The surface this nanobody covers on a Chitinophagaceae general stress protein is a patchwork of helices and loops, bearing both nonpolar and charged side chains. All structures and changes in binding described here are computed, and none is confirmed by measurement.

Target sequence: MNSWKRVEEIEDFYTLLENSATKPQIIFKDSTTCGISAHAKHRLKEGYGQLEGKVDFNYLDLLSFRPISNLIAKELKVTHQSPQIIVLKDKQVVYTSSHHAIDPAVIARHLS

Starting nanobody: EVQLVESGGGVVQPGGSLRLSCAASGFTDNNYYMYWYRQAAGIERELIASISPRGVTLYVDSVKGRFTISRDNSENTMYLQMNSLRAEDTGLYYCAAEYLYDDFGEPSEYYWGQGTLVTVSS

Co-folded model of the target and the binder:
Amino acid sequence: MNSWKRVEEIEDFYTLLENSATKPQIIFKDSTTCGISAHAKHRLKEGYGQLEGKVDFNYLDLLSFRPISNLIAKELKVTHQSPQIIVLKDKQVVYTSSHHAIDPAVIARHLS
Amino acid sequence: EVQLVESGGGVVQPGGSLRLSCAASGFTDNNYYMYWYRQAAGIERELIASISPRGVTLYVDSVKGRFTISRDNSENTMYLQMNSLRAEDTGLYYCAAEYLYDDFGEPSEYYWGQGTLVTVSS
């Protein structure tokens, strides 16, 4: 369950982007003081079995690393939301959702 | 009205040190991120360091270990200590701030200072 790689440096983002060429990557943007983010995180953890082995998880703490969140939005051309997931394959955004729409079953459908 | 005023730029020899300051005024609380950007001639501004309202720092690789960002929330002032300066560090240094209106960071507003010039020359 705790296999989420933390995105805490600019290079962490470029590394996951490169890794998306070989295995899909999820970026989860979390606002740690927000109940909506806590619920979204819980749903993702409960649905881990549907995603395990199919995707790498990347966790971004928005309150600590705002400039990385801004970089991600700029580079991927995905408007910032909080909480938000972004699914990457081959350096391309294949799916994004935010707030209550974050659902591991929906994410899994975009991985196959 | 939010204003950011940089100071501390100047001319220094390679290997030398400078300390930049950025005084912020006009914010109603401390819920803002502060950044240092650098612009060399003919190049777009690039982020070099940031500090969150609670003091979490981020640096780009080219300055890591040489530059230290800090902030004093009671004085609404950010600092950049620049050590082991190189010719490549020459440029116009901008302070920036990003104010967050809620816990989600939406909407946010970006404010810019005028810049302070740093010249590293032998």

Numbering runs sequentially along each chain, without an antibody scheme. Each round makes replacements in the baseline, the best design so far. Residues belong to the binder unless marked as the target's.

Problem 1. Does the F104I, S108T variant lose affinity for the target?

Solution. Yes, predicted affinity falls sharply, and the starting design remains the baseline. In CDR3, F104 rests against target C34, I36 and S82 and makes a backbone hydrogen bond to target H80, while S108 grazes target R66. The variant cannot be placed reliably, and neither replacement can be blamed alone.

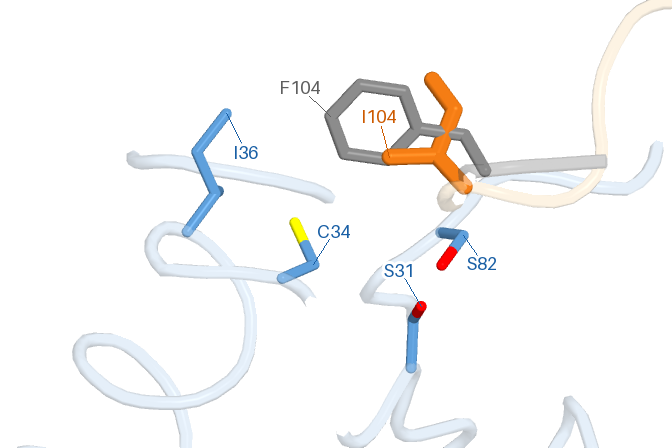
F104I beside target S31, C34, I36 and S82, with the old side chain gray, the new one orange and target residues blue. Here and below, any dashes link polar atoms that lie close in one sampled model; a bond that most other predictions lack is treated as absent in the text.

Problem 2. Consider Y33F. Does it raise, lower, or preserve binding?

Solution. It raises predicted binding and enters the baseline. In CDR1, Y33 hydrogen-bonds to the backbone of target L63 and contacts target L63 and R66. F33 gives up the bond but also reaches target S64 and P67. Removing the hydroxyl may let the ring settle more snugly.

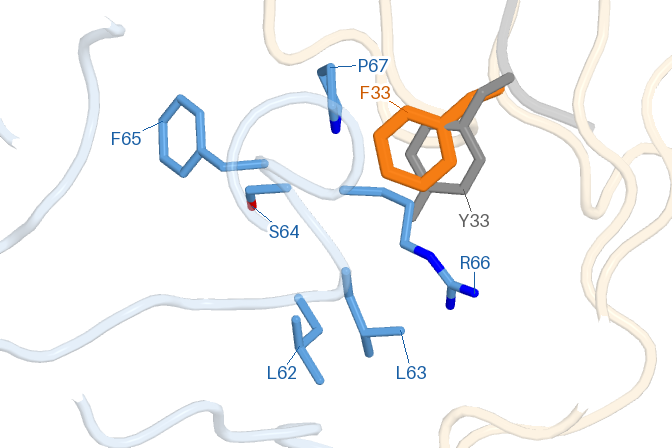
Y33F with the target stretch from L62 to P67.

Problem 3. Is binding preserved, improved, or reduced following V56T and D103A?

Solution. Greatly reduced, by prediction, so both are dropped. In CDR2, T56 lies against target S64 and F65, as valine does. In CDR3, the backbone at 103 keeps its hydrogen bond to target S31 but trades target S82 for T33. These modest shifts do not explain the loss or single out either replacement.

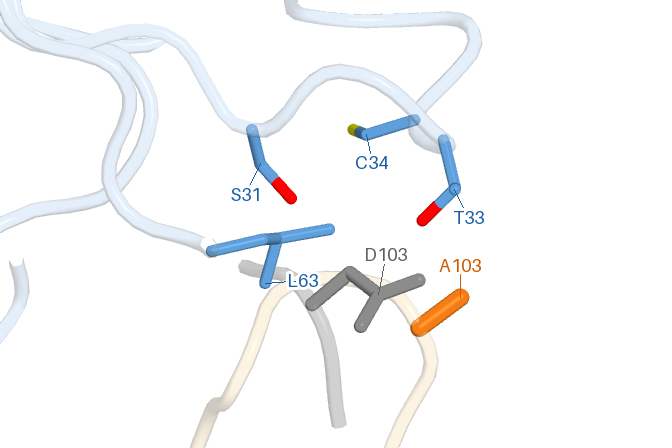
D103A near target S31, T33, C34 and L63.

Problem 4. Does the Y110W variant lose affinity?

Solution. No, it gains predicted affinity and becomes the baseline. Either ring at this CDR3 position only brushes target N70. Elsewhere, L58 gains contact with target P67 and E98 with target R66, so the benefit may be indirect.

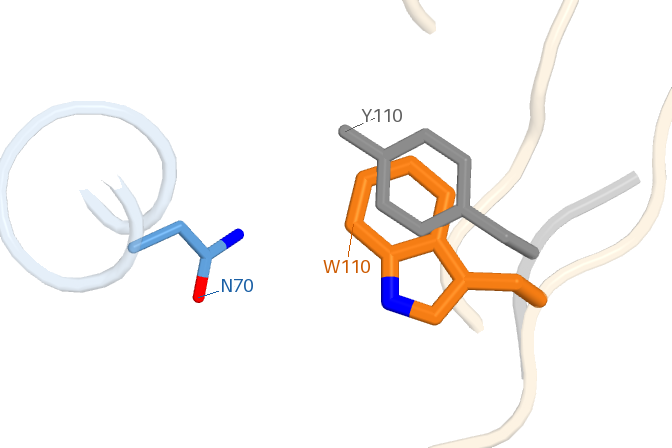
Y110W beside target N70.

Problem 5. Consider F33W. Does it raise, lower, or preserve binding?

Solution. It lowers modelled binding, so F33 stays. Tryptophan restores the hydrogen bond to the backbone of target L63 but loses target S64 and P67, repeating tyrosine's pattern. E106 also loses contacts with target Q81 and S82. A close nonpolar fit seems to matter more here than that hydrogen bond.

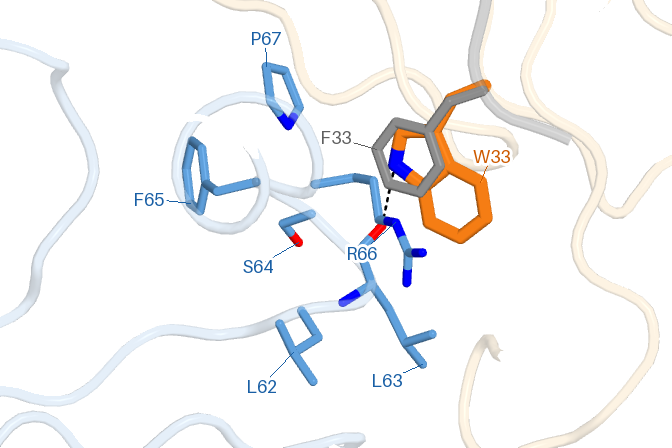
F33W with target residues L62 through P67.

Problem 6. Is binding preserved, improved, or reduced following W110A?

Solution. Predicted binding is severely reduced, and W110 is kept. Although tryptophan hardly reaches target N70, the alanine variant has no dependable bound arrangement. A large ring here may support the shape of CDR3, a role that target contacts would not reveal.

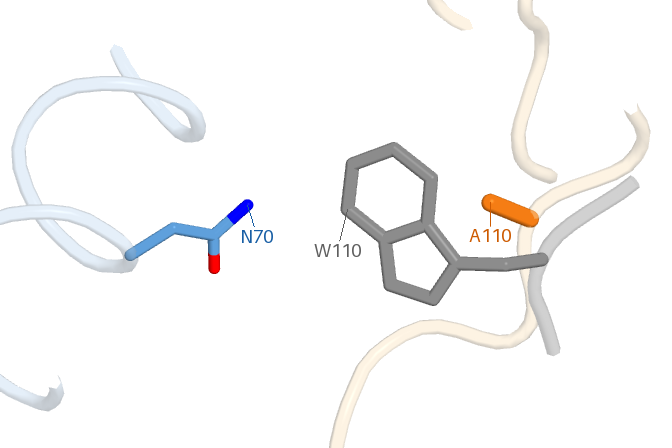
W110A beside target N70.

Problem 7. Does the E106P variant lose affinity?

Solution. No, computed affinity is roughly preserved, and the baseline stands. In CDR3, E106 leans on target Q81 and hydrogen-bonds to target H99 and the backbone of target Q81 and S82. Proline makes no lasting contact. L100 gains target R66 while other contacts disappear, leaving the tolerance unexplained.

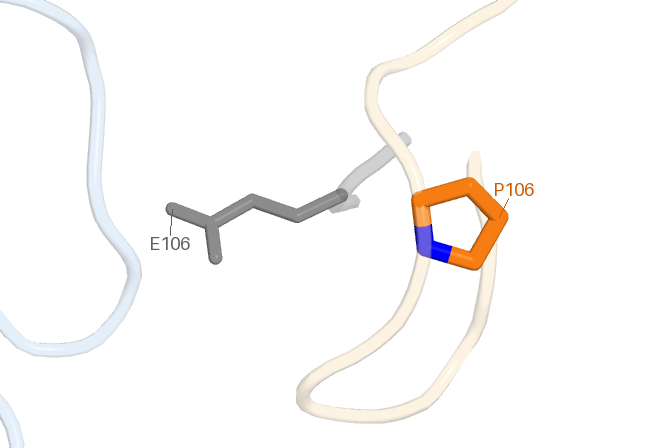
E106P, with the old binder laid onto the new pose and no target residue close enough to draw.

Problem 8. Consider L100F. Does it raise, lower, or preserve binding?

Solution. It leaves predicted binding about the same and is not adopted. In CDR3, L100 skims target R66, whereas the larger phenylalanine lies against target L63. That gain may be offset as L58, F104 and G105 lose contacts with target P67, C34 and R66, respectively.

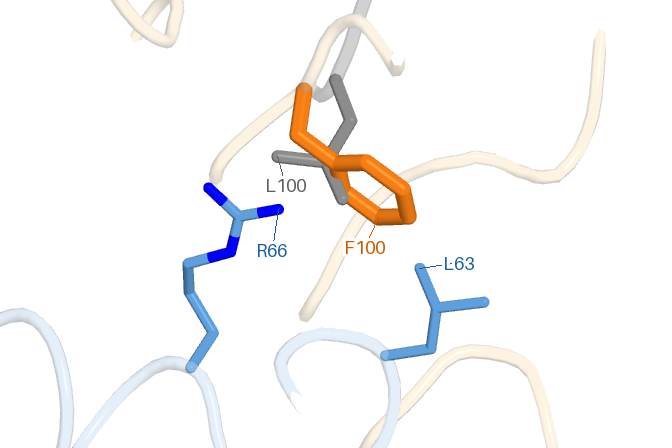
L100F near target L63 and R66.

Problem 9. Is binding preserved, improved, or reduced following F104P?

Solution. Approximately preserved in the model, with no change of baseline. F104 covers target C34 and I36, and its backbone hydrogen-bonds to target S82. Proline gives these up and meets target H99 instead, suggesting that the aromatic ring is dispensable.

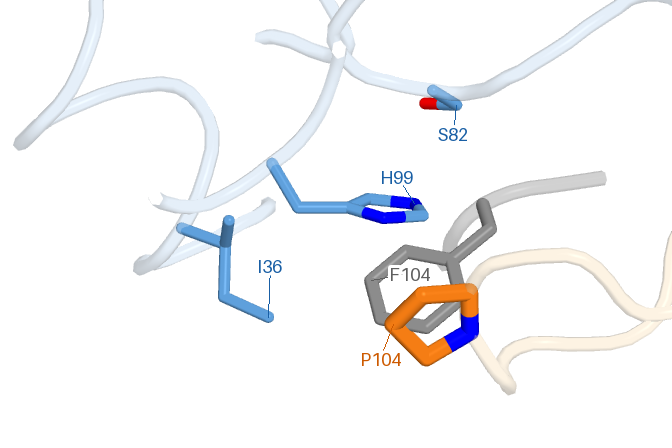
F104P near target I36, S82 and H99, with the old binder laid onto the new pose.

Problem 10. Does the E98K variant lose affinity?

Solution. Yes, much of the predicted affinity is lost, so E98 stays. This CDR3 glutamate lies against target R66, forms a salt bridge with it and hydrogen-bonds to target N70. The lysine variant finds no convincing placement, plausibly because it sets a positive charge against the arginine.

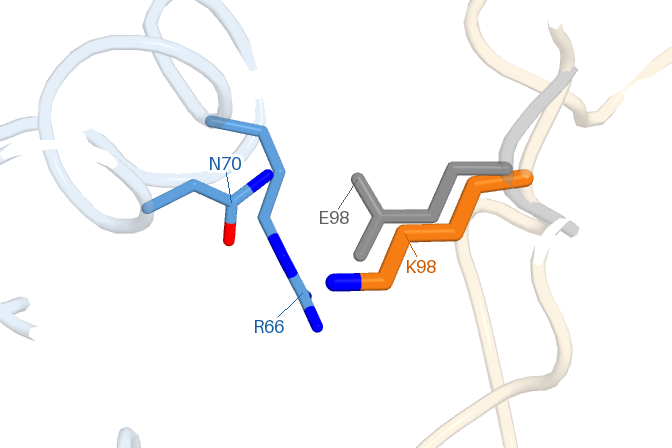
E98K near target R66 and N70, with the variant laid onto the earlier design's pose.

Problem 11. Consider F104A with P107Y. Does the pair raise, lower, or preserve binding?

Solution. It raises predicted binding, and both replacements join the baseline. A104 loses target I36, retains target C34 and the backbone hydrogen bond to target S82, and adds one to target S31. G105 gains a backbone bond to target H80. Neither residue at 107 steadily contacts the target. CDR3 may now present its backbone better, but this round cannot divide the credit.

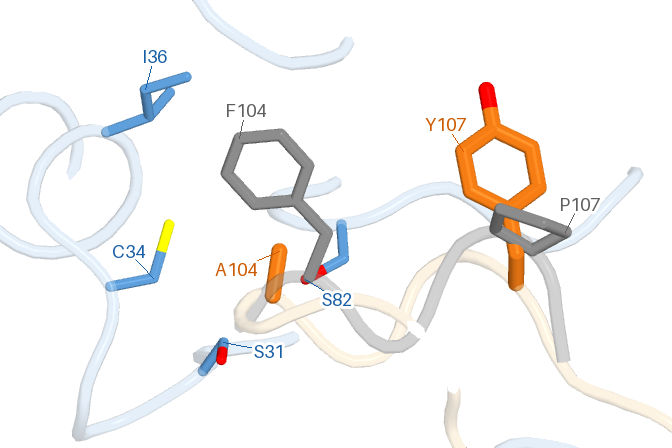
F104A and P107Y with target S31, C34, I36 and S82.

Problem 12. Is binding preserved, improved, or reduced following W110Y?

Solution. Essentially preserved, by prediction, and W110 remains. Tyrosine hydrogen-bonds to target N70, which tryptophan only grazes, and S108 gains a hydrogen bond to target R66. Tryptophan's advantage in round 4 thus appears to depend on the rest of the loop.

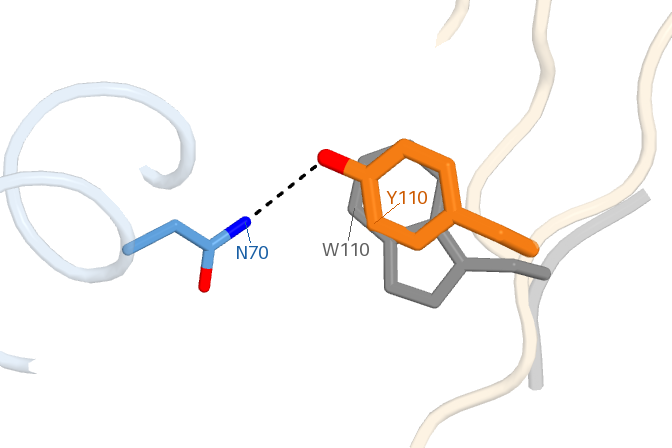
W110Y beside target N70.

Problem 13. Does the E98N variant lose affinity?

Solution. Yes, computed affinity drops steeply, and the baseline holds. Shorter and uncharged, asparagine loses the salt bridge to target R66 and the hydrogen bond to target N70. Y99 and L100 gain backbone bonds to target R66, while A104 loses target S31 and C34. Together with E98K, this suggests that glutamate's charge and reach are hard to replace.

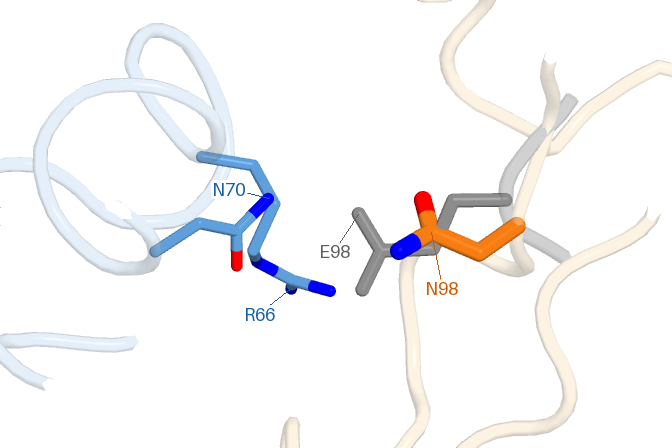
E98N near target R66 and N70.

Problem 14. Consider F33L with Y59M. Does the pair raise, lower, or preserve binding?

Solution. It roughly preserves predicted binding, and neither is carried forward. L33 keeps only target R66 from phenylalanine's contacts. In CDR2, M59 loses tyrosine's faint touch on target I10. L47 newly meets target P67, which may compensate. In this pairing, at least, position 33 need not be aromatic.

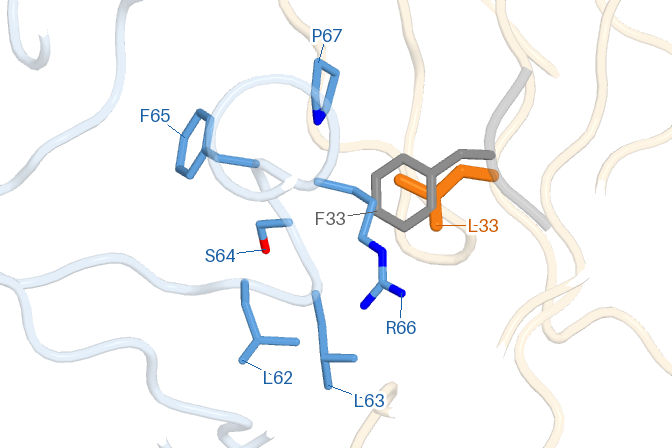
F33L with the target segment from L62 to P67.

Problem 15. Is binding preserved, improved, or reduced following S52D?

Solution. Strongly reduced in the prediction, so S52 stays. This CDR2 serine lightly touches target L63 and S64. Aspartate holds no steady contact, and F33 loses target L63, S64 and P67. A charge with no partner is costly to bury and may disturb the neighboring fit.

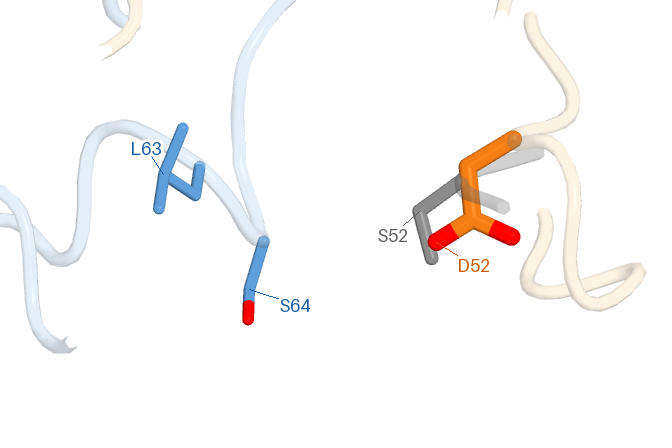
S52D near target L63 and S64.

Problem 16. Does the S50F, L100N variant lose affinity?

Solution. No, expected affinity is about the same, and the baseline is unchanged. In CDR2, F50 extends serine's contact with target P67 to target S64 and R66. N100 only skims target L63 and R66, whereas leucine rests on that arginine. Y35 and L47 gain contacts, but F33 loses target S64 and P67, and L58 loses target P67. The new ring may largely take over surface its neighbors already cover.

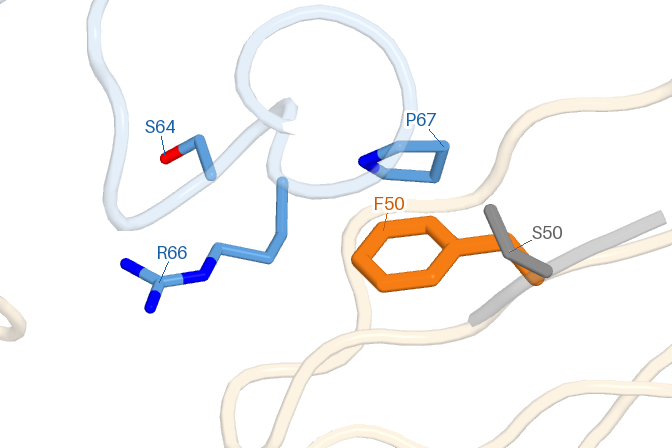
S50F near target S64, R66 and P67.

The best design overall comes from round 11. It carries Y33F, F104A, P107Y and Y110W, and is predicted to bind far better than the start, with a confidently modelled interface.

Final nanobody: EVQLVESGGGVVQPGGSLRLSCAASGFTDNNYFMYWYRQAAGIERELIASISPRGVTLYVDSVKGRFTISRDNSENTMYLQMNSLRAEDTGLYYCAAEYLYDDAGEYSEWYWGQGTLVTVSS

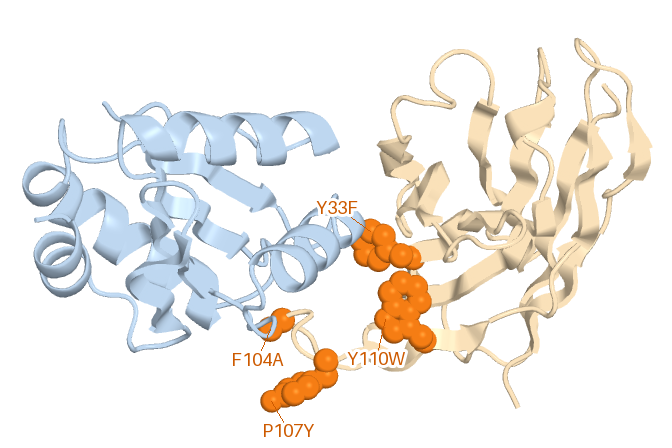
The whole final complex, with the target pale blue, the binder pale orange and side chains that differ from the start as orange spheres.

The predictions favor a binder built around the target's L63 to N70 stretch. They call for glutamate at binder position 98, facing target R66 and N70, and a nonpolar side chain at 33, with phenylalanine preferred to tyrosine or tryptophan. Y35, S50, V56, L58 and L100 complete this patch, and framework K64 pairs with target E9.

In CDR3, they favor backbone hydrogen bonds from 104 and 105 to target S31, R66, H80 and S82, as seen with alanine at 104 alongside tyrosine at 107. They also favor a large aromatic at 110 despite its sparse contacts, while the well-connected E106 appears replaceable.

The changes they disfavor most are removing or reversing the charge at 98, placing aspartate at 52, shrinking 110 to alanine, and the pairs F104I with S108T and V56T with D103A. Added bulk at 50 or 100 brings no predicted gain in the variants tried.